The target was a substrate binding domain-containing protein from Pseudomonadota.

Target sequence: VTVDLHLGDGYVDVVGQGLDFAIRRGVLADSSLRSRSLGRARRVVCASPAYLAAHGTPQHPDDLAAHDCIVMRFGPDLYADWPFSIDGEPRRVTVRGRRMANDGALVRAWCVAGHGIALKSLVDVEQDLASGALVEVLRAFSPGDVDLQIVYPGNAVQPRRVRALIDRLAQALGGA

Starting minibinder: SEEDEDDEYVFRELPELIKFFLDFADFDEPGDVVLAISLRDGRRRRSLEELKRELAEQMRRRRQ

Predicted structure:
């Protein structure tokens, strides 16, 4: 099987372009598509209690300049511009630190071990937050939740593999 | 069989790619970012690293 990927703007014609499914935000307006909820997508800024005890808790996104931030990286692309809402306006803050990885599980592990502050998807750190291994910081500056959906054609029979993949993605990403 | 091998590839690699996308995607930029996927008949099974590289390149082009 060959996998084709397409990033697009929010007006992607899944049916007209012959796509099997898409992940998008927002509620469907087109009745020709069906959807499965992935729940609320939120990223959290988090650190271990040990890190915060040793280095202080940032009180404003600008304080991150004084912290060791664990950054996602893939090849030349560094994902160091973290999104915040400051005084009701969207603003991005450039962070830096000593640890960079292209593996979200490694970023989480370093964060739990107390090596810095990380920005992670809530789904990946939900258990760590619940157990207290990680603590959310700067929550007052979160840009908010985004509802994500898997969308696919409602008027066509989907191949078994596509249906099973949609089910698997909803299970793996949709909560807990 | 070839169908079973395709299933193993699809169900192992694509969920991890989507998690990678969710870690890197910026849903706060103007315009919705939509990741669309098509599974076509064919023999080329790209590795997770190749798929991540393609996705990262597409995300970079959008930021420019």
């Amino acid at each position: 099987v060959t996998v084709d990927l397409h990033l697009g703007d929010g007006y992607v014609d899944v049916v007209g372009q012959g796509l099997d499914f898409a992940i998008r935000r927002g509620v469907l307006a087109d009745s020709s598509l069906r959807s499965r909820s992935l729940g609320r997508a939120r990223r959290v800024v988090c650190a271990s209690p040990a890190y915060l005890a040793a280095h202080g808790t940032p009180q404003h996104p600008d304080d991150l300049a004084a912290h060791d931030c664990i950054v996602m990286r893939f090849g030349p692309d560094l994902y160091a511009d973290w999104p915040f809402s400051i005084d009701g306006e969207p603003r991005r803050v450039t962070v830096r630190g000593r640890r960079m990885a292209n593996d979200g599980a490694l970023v989480r592990a370093w964060c739990v071990a107390g090596h810095g502050i990380a920005l992670k998807s809530l789904v990946d750190v939900e258990q760590d937050l619940a157990s207290g291994a990680l603590v959310e910081v700067l929550r007052a500056f979160s840009p908010g939740d985004v509802d994500l959906q898997i969308v696919y054609p409602g008027n066509a029979v989907q191949p078994r593999r596509v249906r099973a993949l949609i089910d698997r993605l909803a299970q793996a990403l949709g909560g807990a | 069989s070839e169908e079973d091998e395709d299933d193993e590839y699809v169900f192992r690699e694509l969920p991890e790619l989507i998690k990678f996308f969710l870690d890197f995607a910026d849903f706060d930029e103007p315009g919705d970012v939509v990741l669309a996927i098509s599974l076509r008949d064919g023999r080329r099974r790209r590795s997770l690293e190749e798929l991540k590289r393609e996705l990262a390149e597409q995300m970079r082009r959008r930021r420019q």

All structures and effects described here were computed, not measured, and may not reflect real binding.

## Round 1

With G42P and E49L, the binder's predicted affinity fell sharply. Its loop residue G42 had shared a backbone hydrogen bond with target V1, which proline, lacking an amide hydrogen, did not keep. That loss may have outweighed L49 settling against target F74.

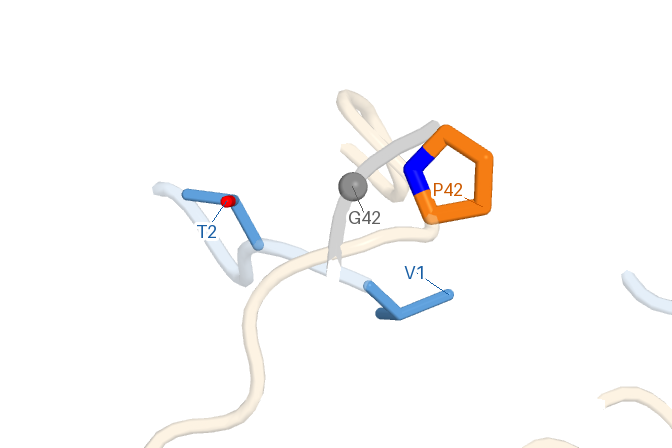
G42P beside target V1 and T2, with the old side chain gray, the new one orange and target residues blue. Only one of the repeated predictions is pictured each time, with dashes for its possible hydrogen bonds; the text follows the consensus of the predictions, so the two can differ.

## Round 2

Following D23H, D26N, I37A and E54R, the modelled complex was far less stable, with no reliable pose. Binder D23 and D26 had formed salt bridges with target K120 and R92, and I37 had rested against target L5 and F21. Removing those charges and that nonpolar bulk could each have contributed.

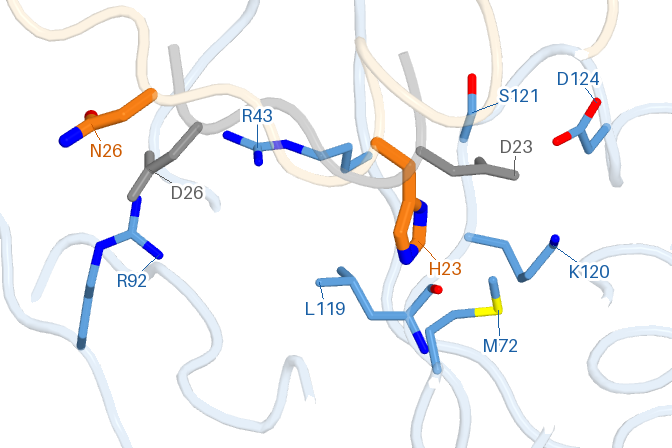
D23H and D26N near target R43, R92, K120 and D124.

## Round 3

F11Y, L22M, E29I and L39R gave a predicted interface far worse than the incumbent's, and the binder could not be placed with confidence. Its L39 had lain against target V3 and R161, a partly nonpolar site that may tolerate charge poorly, although the other swaps could share the blame.

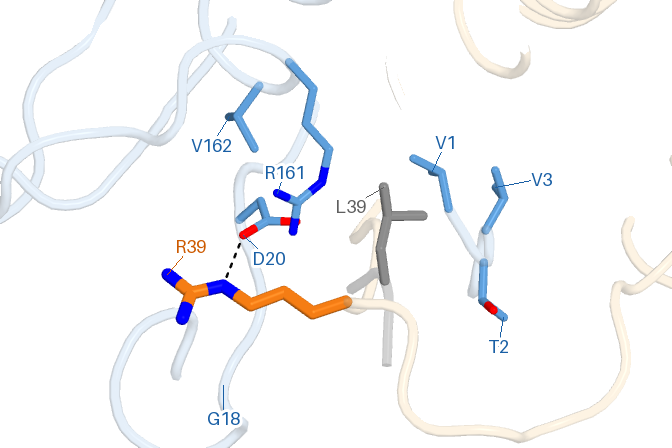
L39R near target V3, D20 and R161.

## Round 4

D6F, D7A, F20L and R43Y appeared to impair modelled binding severely. In the binder's first helix, position 6 lost its hydrogen bond to target V1, and position 7 its salt bridges to target R160 and R161. L20 still reached target F74, so the polar losses seemed likelier causes.

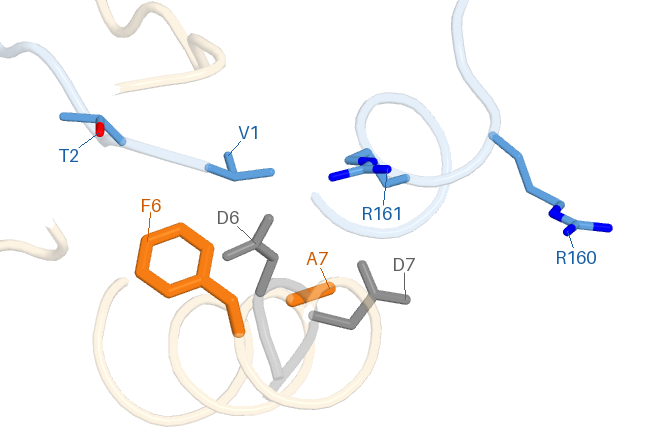
D6F and D7A near target V1, R160 and R161.

## Round 5

For the V34L and L35T variant, computed affinity dropped far below the incumbent's. Binder strand residue V34 had paired with target G8 and nestled against G10, V12 and R24. L34 bonded to target I23 instead, while T35 lost target L7, suggesting that the strand had slipped.

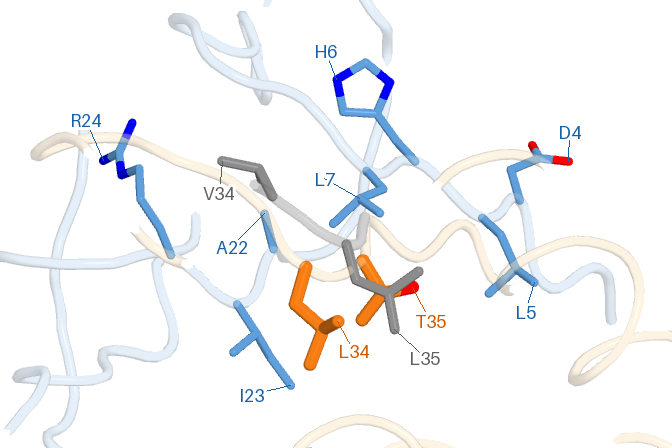
V34L and L35T near target L7, I23 and R24.

## Round 6

Swapping in V33M, A36L, L39E and M59I left a much weaker predicted binder, without a dependable pose. Binder A36 had sat against target L19 and A22, where leucine may have been too bulky. Position 39 had again received a charge, this time negative, though neither effect was isolated.

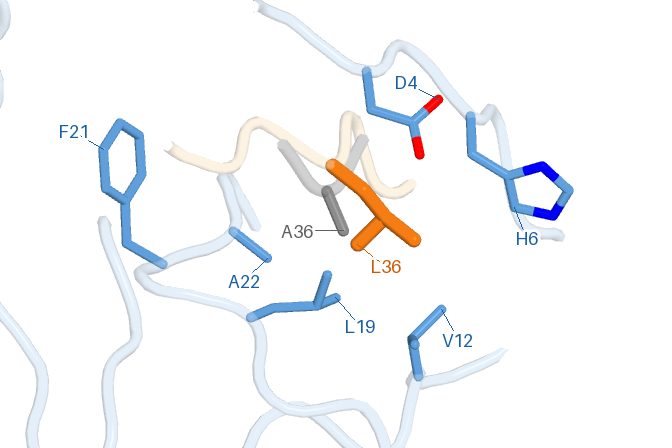
A36L near target H6, L19 and A22.

## Round 7

The I37N and R40V variant's predicted affinity decreased steeply. Binder I37 had made backbone bonds with target D20 and F21, and R40 a backbone bond with target T2 and a salt bridge with D4. All disappeared, perhaps because these side chains had helped seat the strand.

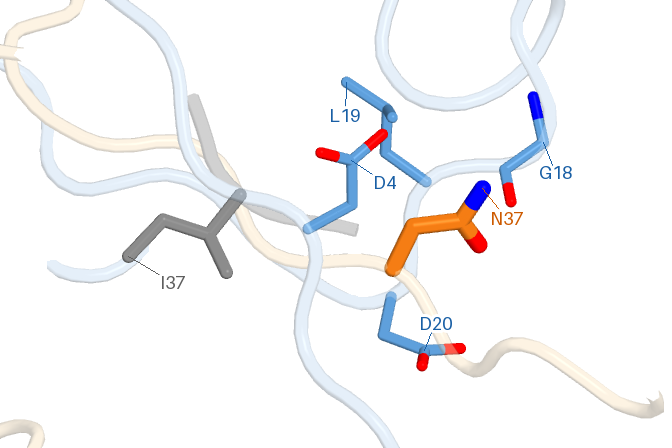
I37N near target D4, L19 and D20, with the old binder overlaid on the new pose.

## Round 8

After D28M and R44Y, the computed complex was much less stable. Both binder loop positions had only grazed the target. M28 gained a backbone bond to target R25, while binder D26 traded target R92 for R43. These shifts did not clearly explain so large a drop.

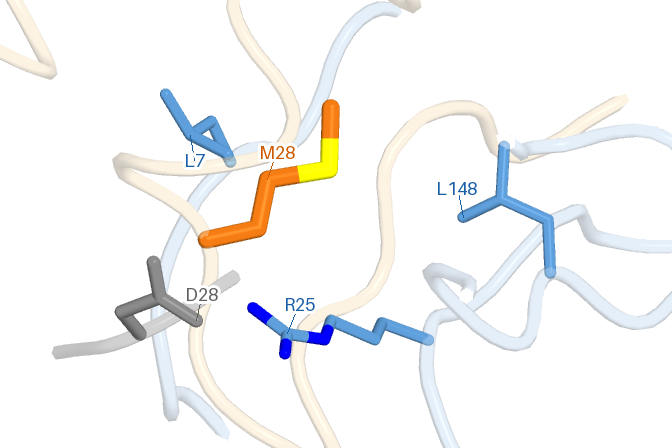
D28M near target L7, R25 and L148, with the old binder overlaid on the new pose.

## Round 9

With F11W, I18R, V34I and L55N, the predicted interface was far poorer and its pose uncertain. Binder I18 had lain against target I23, L169 and L173, and L55 against target L7. Charged or polar replacements probably suited those greasy surfaces badly.

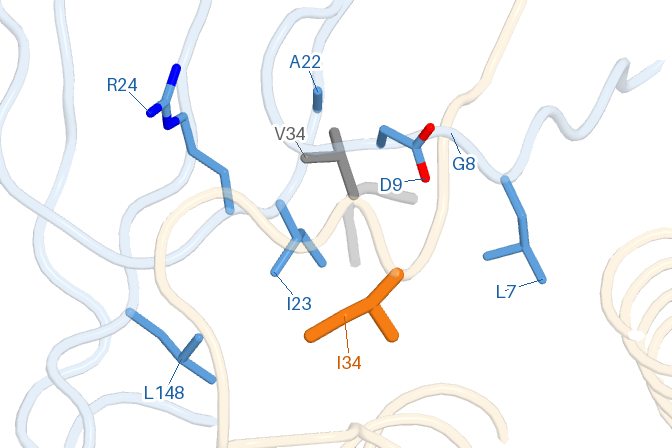
V34I near target G8, I23 and R24, with the variant overlaid on the earlier pose.

## Round 10

A36G and R46K appeared to improve predicted binding, and the variant became the incumbent. Binder G36 gave up contact with target L19 and A22 but kept its backbone bond to H6. K46 retained the bond to target V3 and added a salt bridge with D4. Either reduced crowding or the new charge pair might have helped.

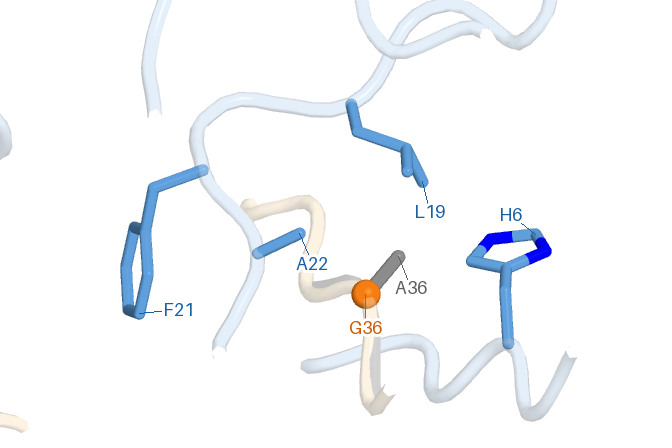
A36G near target H6, L19 and A22.

## Round 11

With S38G and E49K, computed affinity roughly matched the incumbent's, so neither was kept. Binder G38 lost contact with target L19 but preserved the backbone bond to D4, suggesting that strand pairing mattered more here than the side chain. Position 49 lost only a glancing contact with target F74.

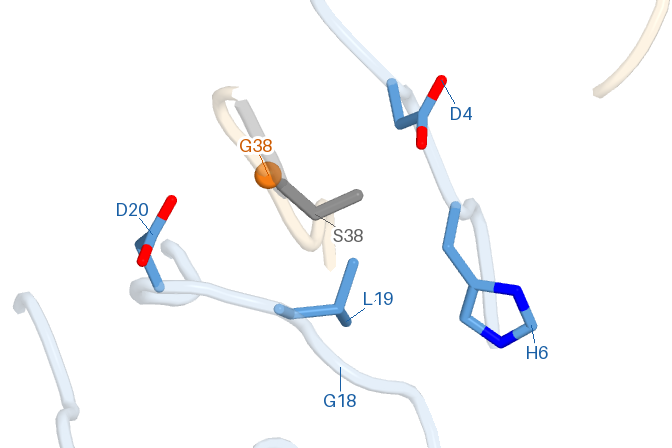
S38G near target D4, H6 and L19.

## Round 12

Swapping in F11M and F24V produced a stronger predicted binder, the new incumbent. In the first helix, M11 still met target A164, L165 and R168, and V24 still met target M72 and Y79. Binder F20 and D23 also gained contact with M72, so the smaller side chains may have let the helix settle closer.

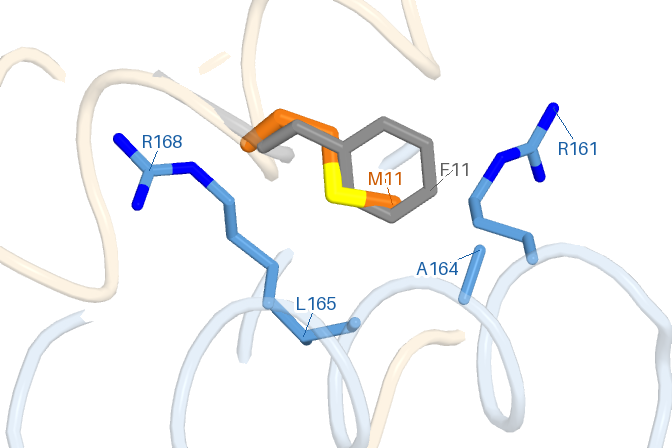
F11M near target A164, L165 and R168.

## Round 13

The V10M and D28K variant's predicted affinity was about unchanged, and the incumbent stayed. Binder M10 made firmer contact with target V1 and L165, whereas K28 lost target P83 and the salt bridge to R92. The effects may have cancelled, or both been small.

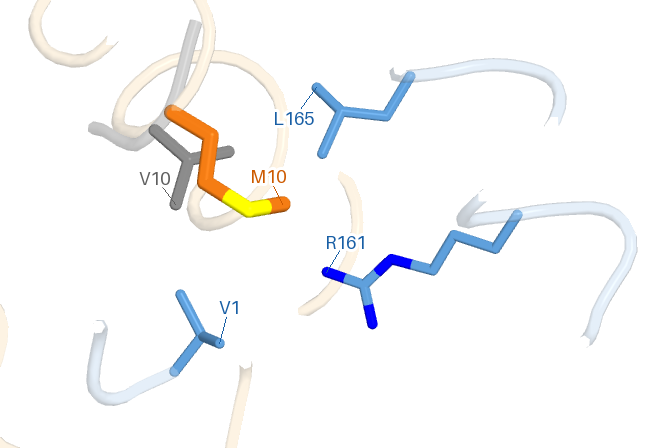
V10M near target V1, R161 and L165.

## Round 14

Following D7R, V33I, R45V and L51I, the modelled complex was far less stable. Binder R7 lost the salt bridge to target R161, as expected from reversing the charge. Binder I51, Y9 and L14 all lost target V3, a loosening that V45's new contact with target V1 apparently could not offset.

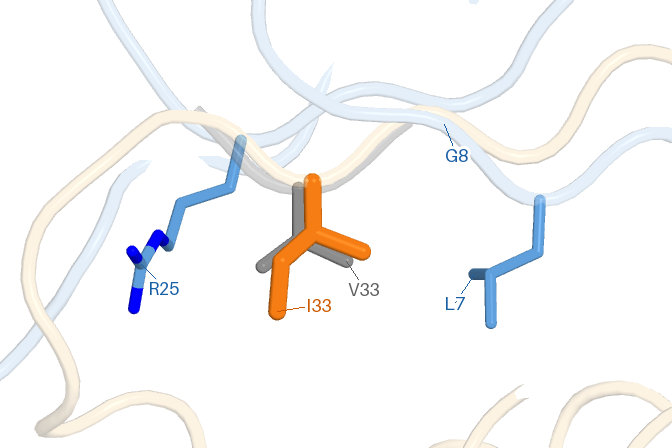
V33I near target L7, G8 and R25.

## Round 15

M11E, D32G, S38R and Q58K gave a better predicted interface and were carried forward. Binder R38 kept its backbone bond to target D4 and added contact with L19, while K58 exchanged hydrogen bonds for nonpolar contact along target L5 and L7. E11 retained only target R168, a complementary charge, and G32 lost its bonds to target G10 and R24. No single swap could be credited.

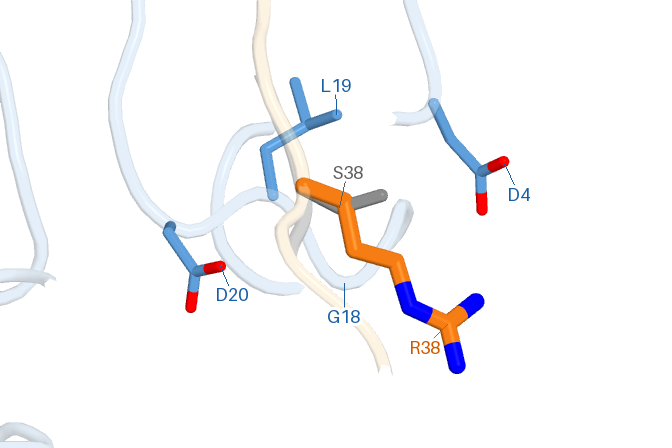
S38R near target D4, L19 and D20.

## Round 16

V10T and V34E appeared to impair computed binding. Binder E34 kept its pairing with target G8 and added hydrogen bonds to the backbone of V12 and R25. The more polar T10, however, lost target L165, which may have cost more than those bonds returned.

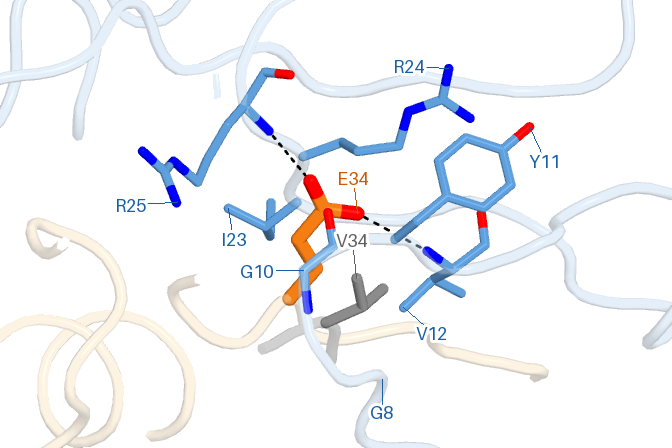
V34E near target G8, V12, R24 and R25.

## Round 17

For V10E and K58I, predicted affinity fell far below the incumbent's. Binder E10 left target R161 and L165 for T2 and V3, D6 lost target V1, and I58 lost target L5. A charge beside L165 may have displaced the first helix, consistent with position 10 preferring nonpolar residues.

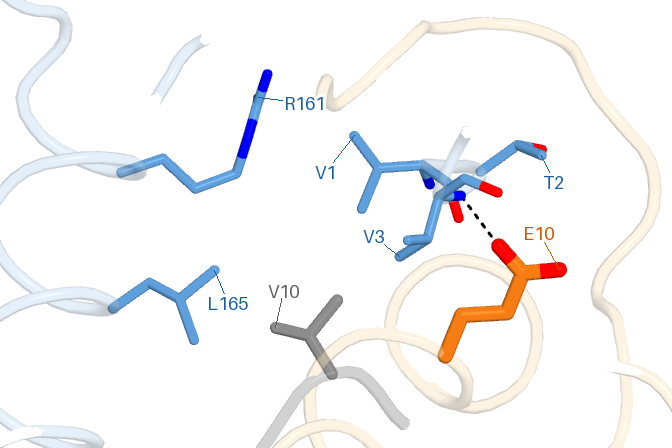
V10E near target T2, V3, R161 and L165.

## Round 18

Swapping in I18Y, D28E, K46V and E49M left a much weaker modelled binder. Its Y18 still reached target I23 and L169, but V46 lost the hydrogen bond to target V3, E28 the salt bridge to target R92, and M49 the contact with target F74. Any of these, or tyrosine's bulk, might have mattered.

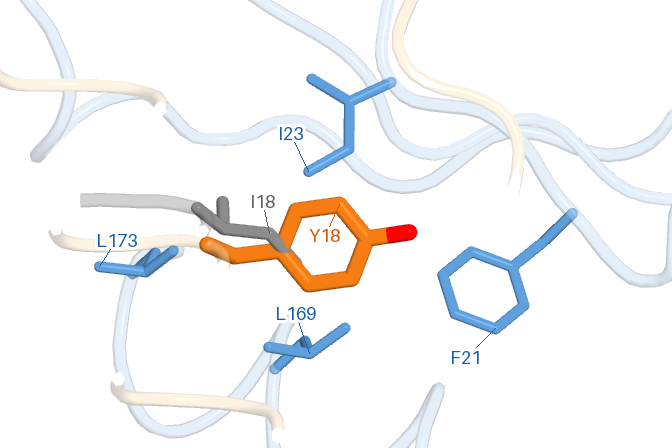
I18Y near target I23, L169 and L173.

## Round 19

The R38Y and R63K variant's predicted affinity decreased, and it was dropped. Binder Y38 kept target D4 and L19, while K63 lost a faint contact with target Y79. Binder F20 and V24 also lost Y79, which offered a possible, indirect explanation.

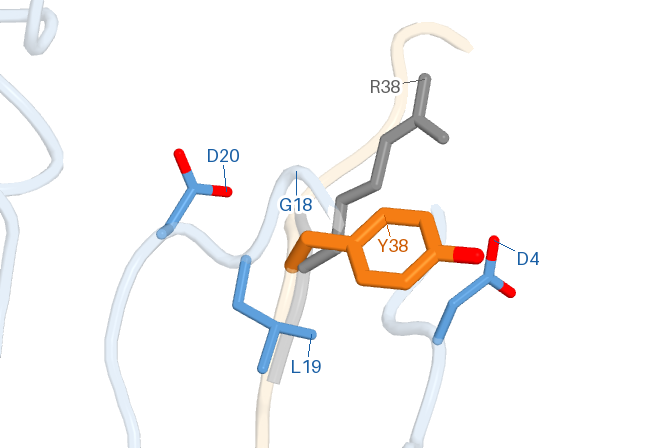
R38Y near target D4, L19 and D20.

## Final design and the target's preferences

The best design came from round 15 and carried F11E, F24V, D32G, A36G, S38R, R46K and Q58K. It was predicted to bind far better than the start, with a confidently modelled interface.

Final sequence: SEEDEDDEYVERELPELIKFFLDVADFDEPGGVVLGIRLRDGRRRKSLEELKRELAEKMRRRRQ

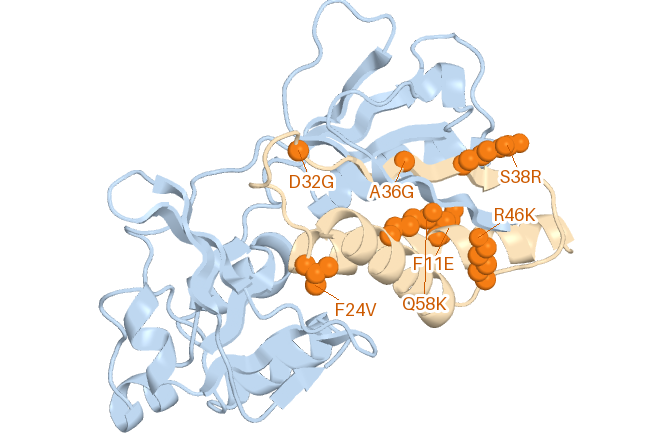
The final complex, with the target pale blue, the binder pale orange and side chains that differ from the start as orange spheres.

The predictions favored a binder strand at positions 34 to 40, paired through its backbone with target T2 to G8 on one side and D20 to I23 on the other. The best design had nonpolar V34, L35, I37 and L39 there, glycine at 36, and R40 against target D4, followed by flexible G42.

On the binder's first helix, they favored nonpolar residues at 10, 14 and 18 facing target L165, L169 and I23, and side chains smaller than phenylalanine at 11 and 24. Binder aspartates 7, 23 and 26 complemented target R161, K120 and R92. The second helix covered target L5, L7 and F74, helped by the long side chain of K58.

The predictions disfavored variants with proline at binder position 42, bulk at 36, polar or charged residues at 10, 18, 37 or 39, or loss of those aspartates. Because every swap came with others, these preferences remained inferences.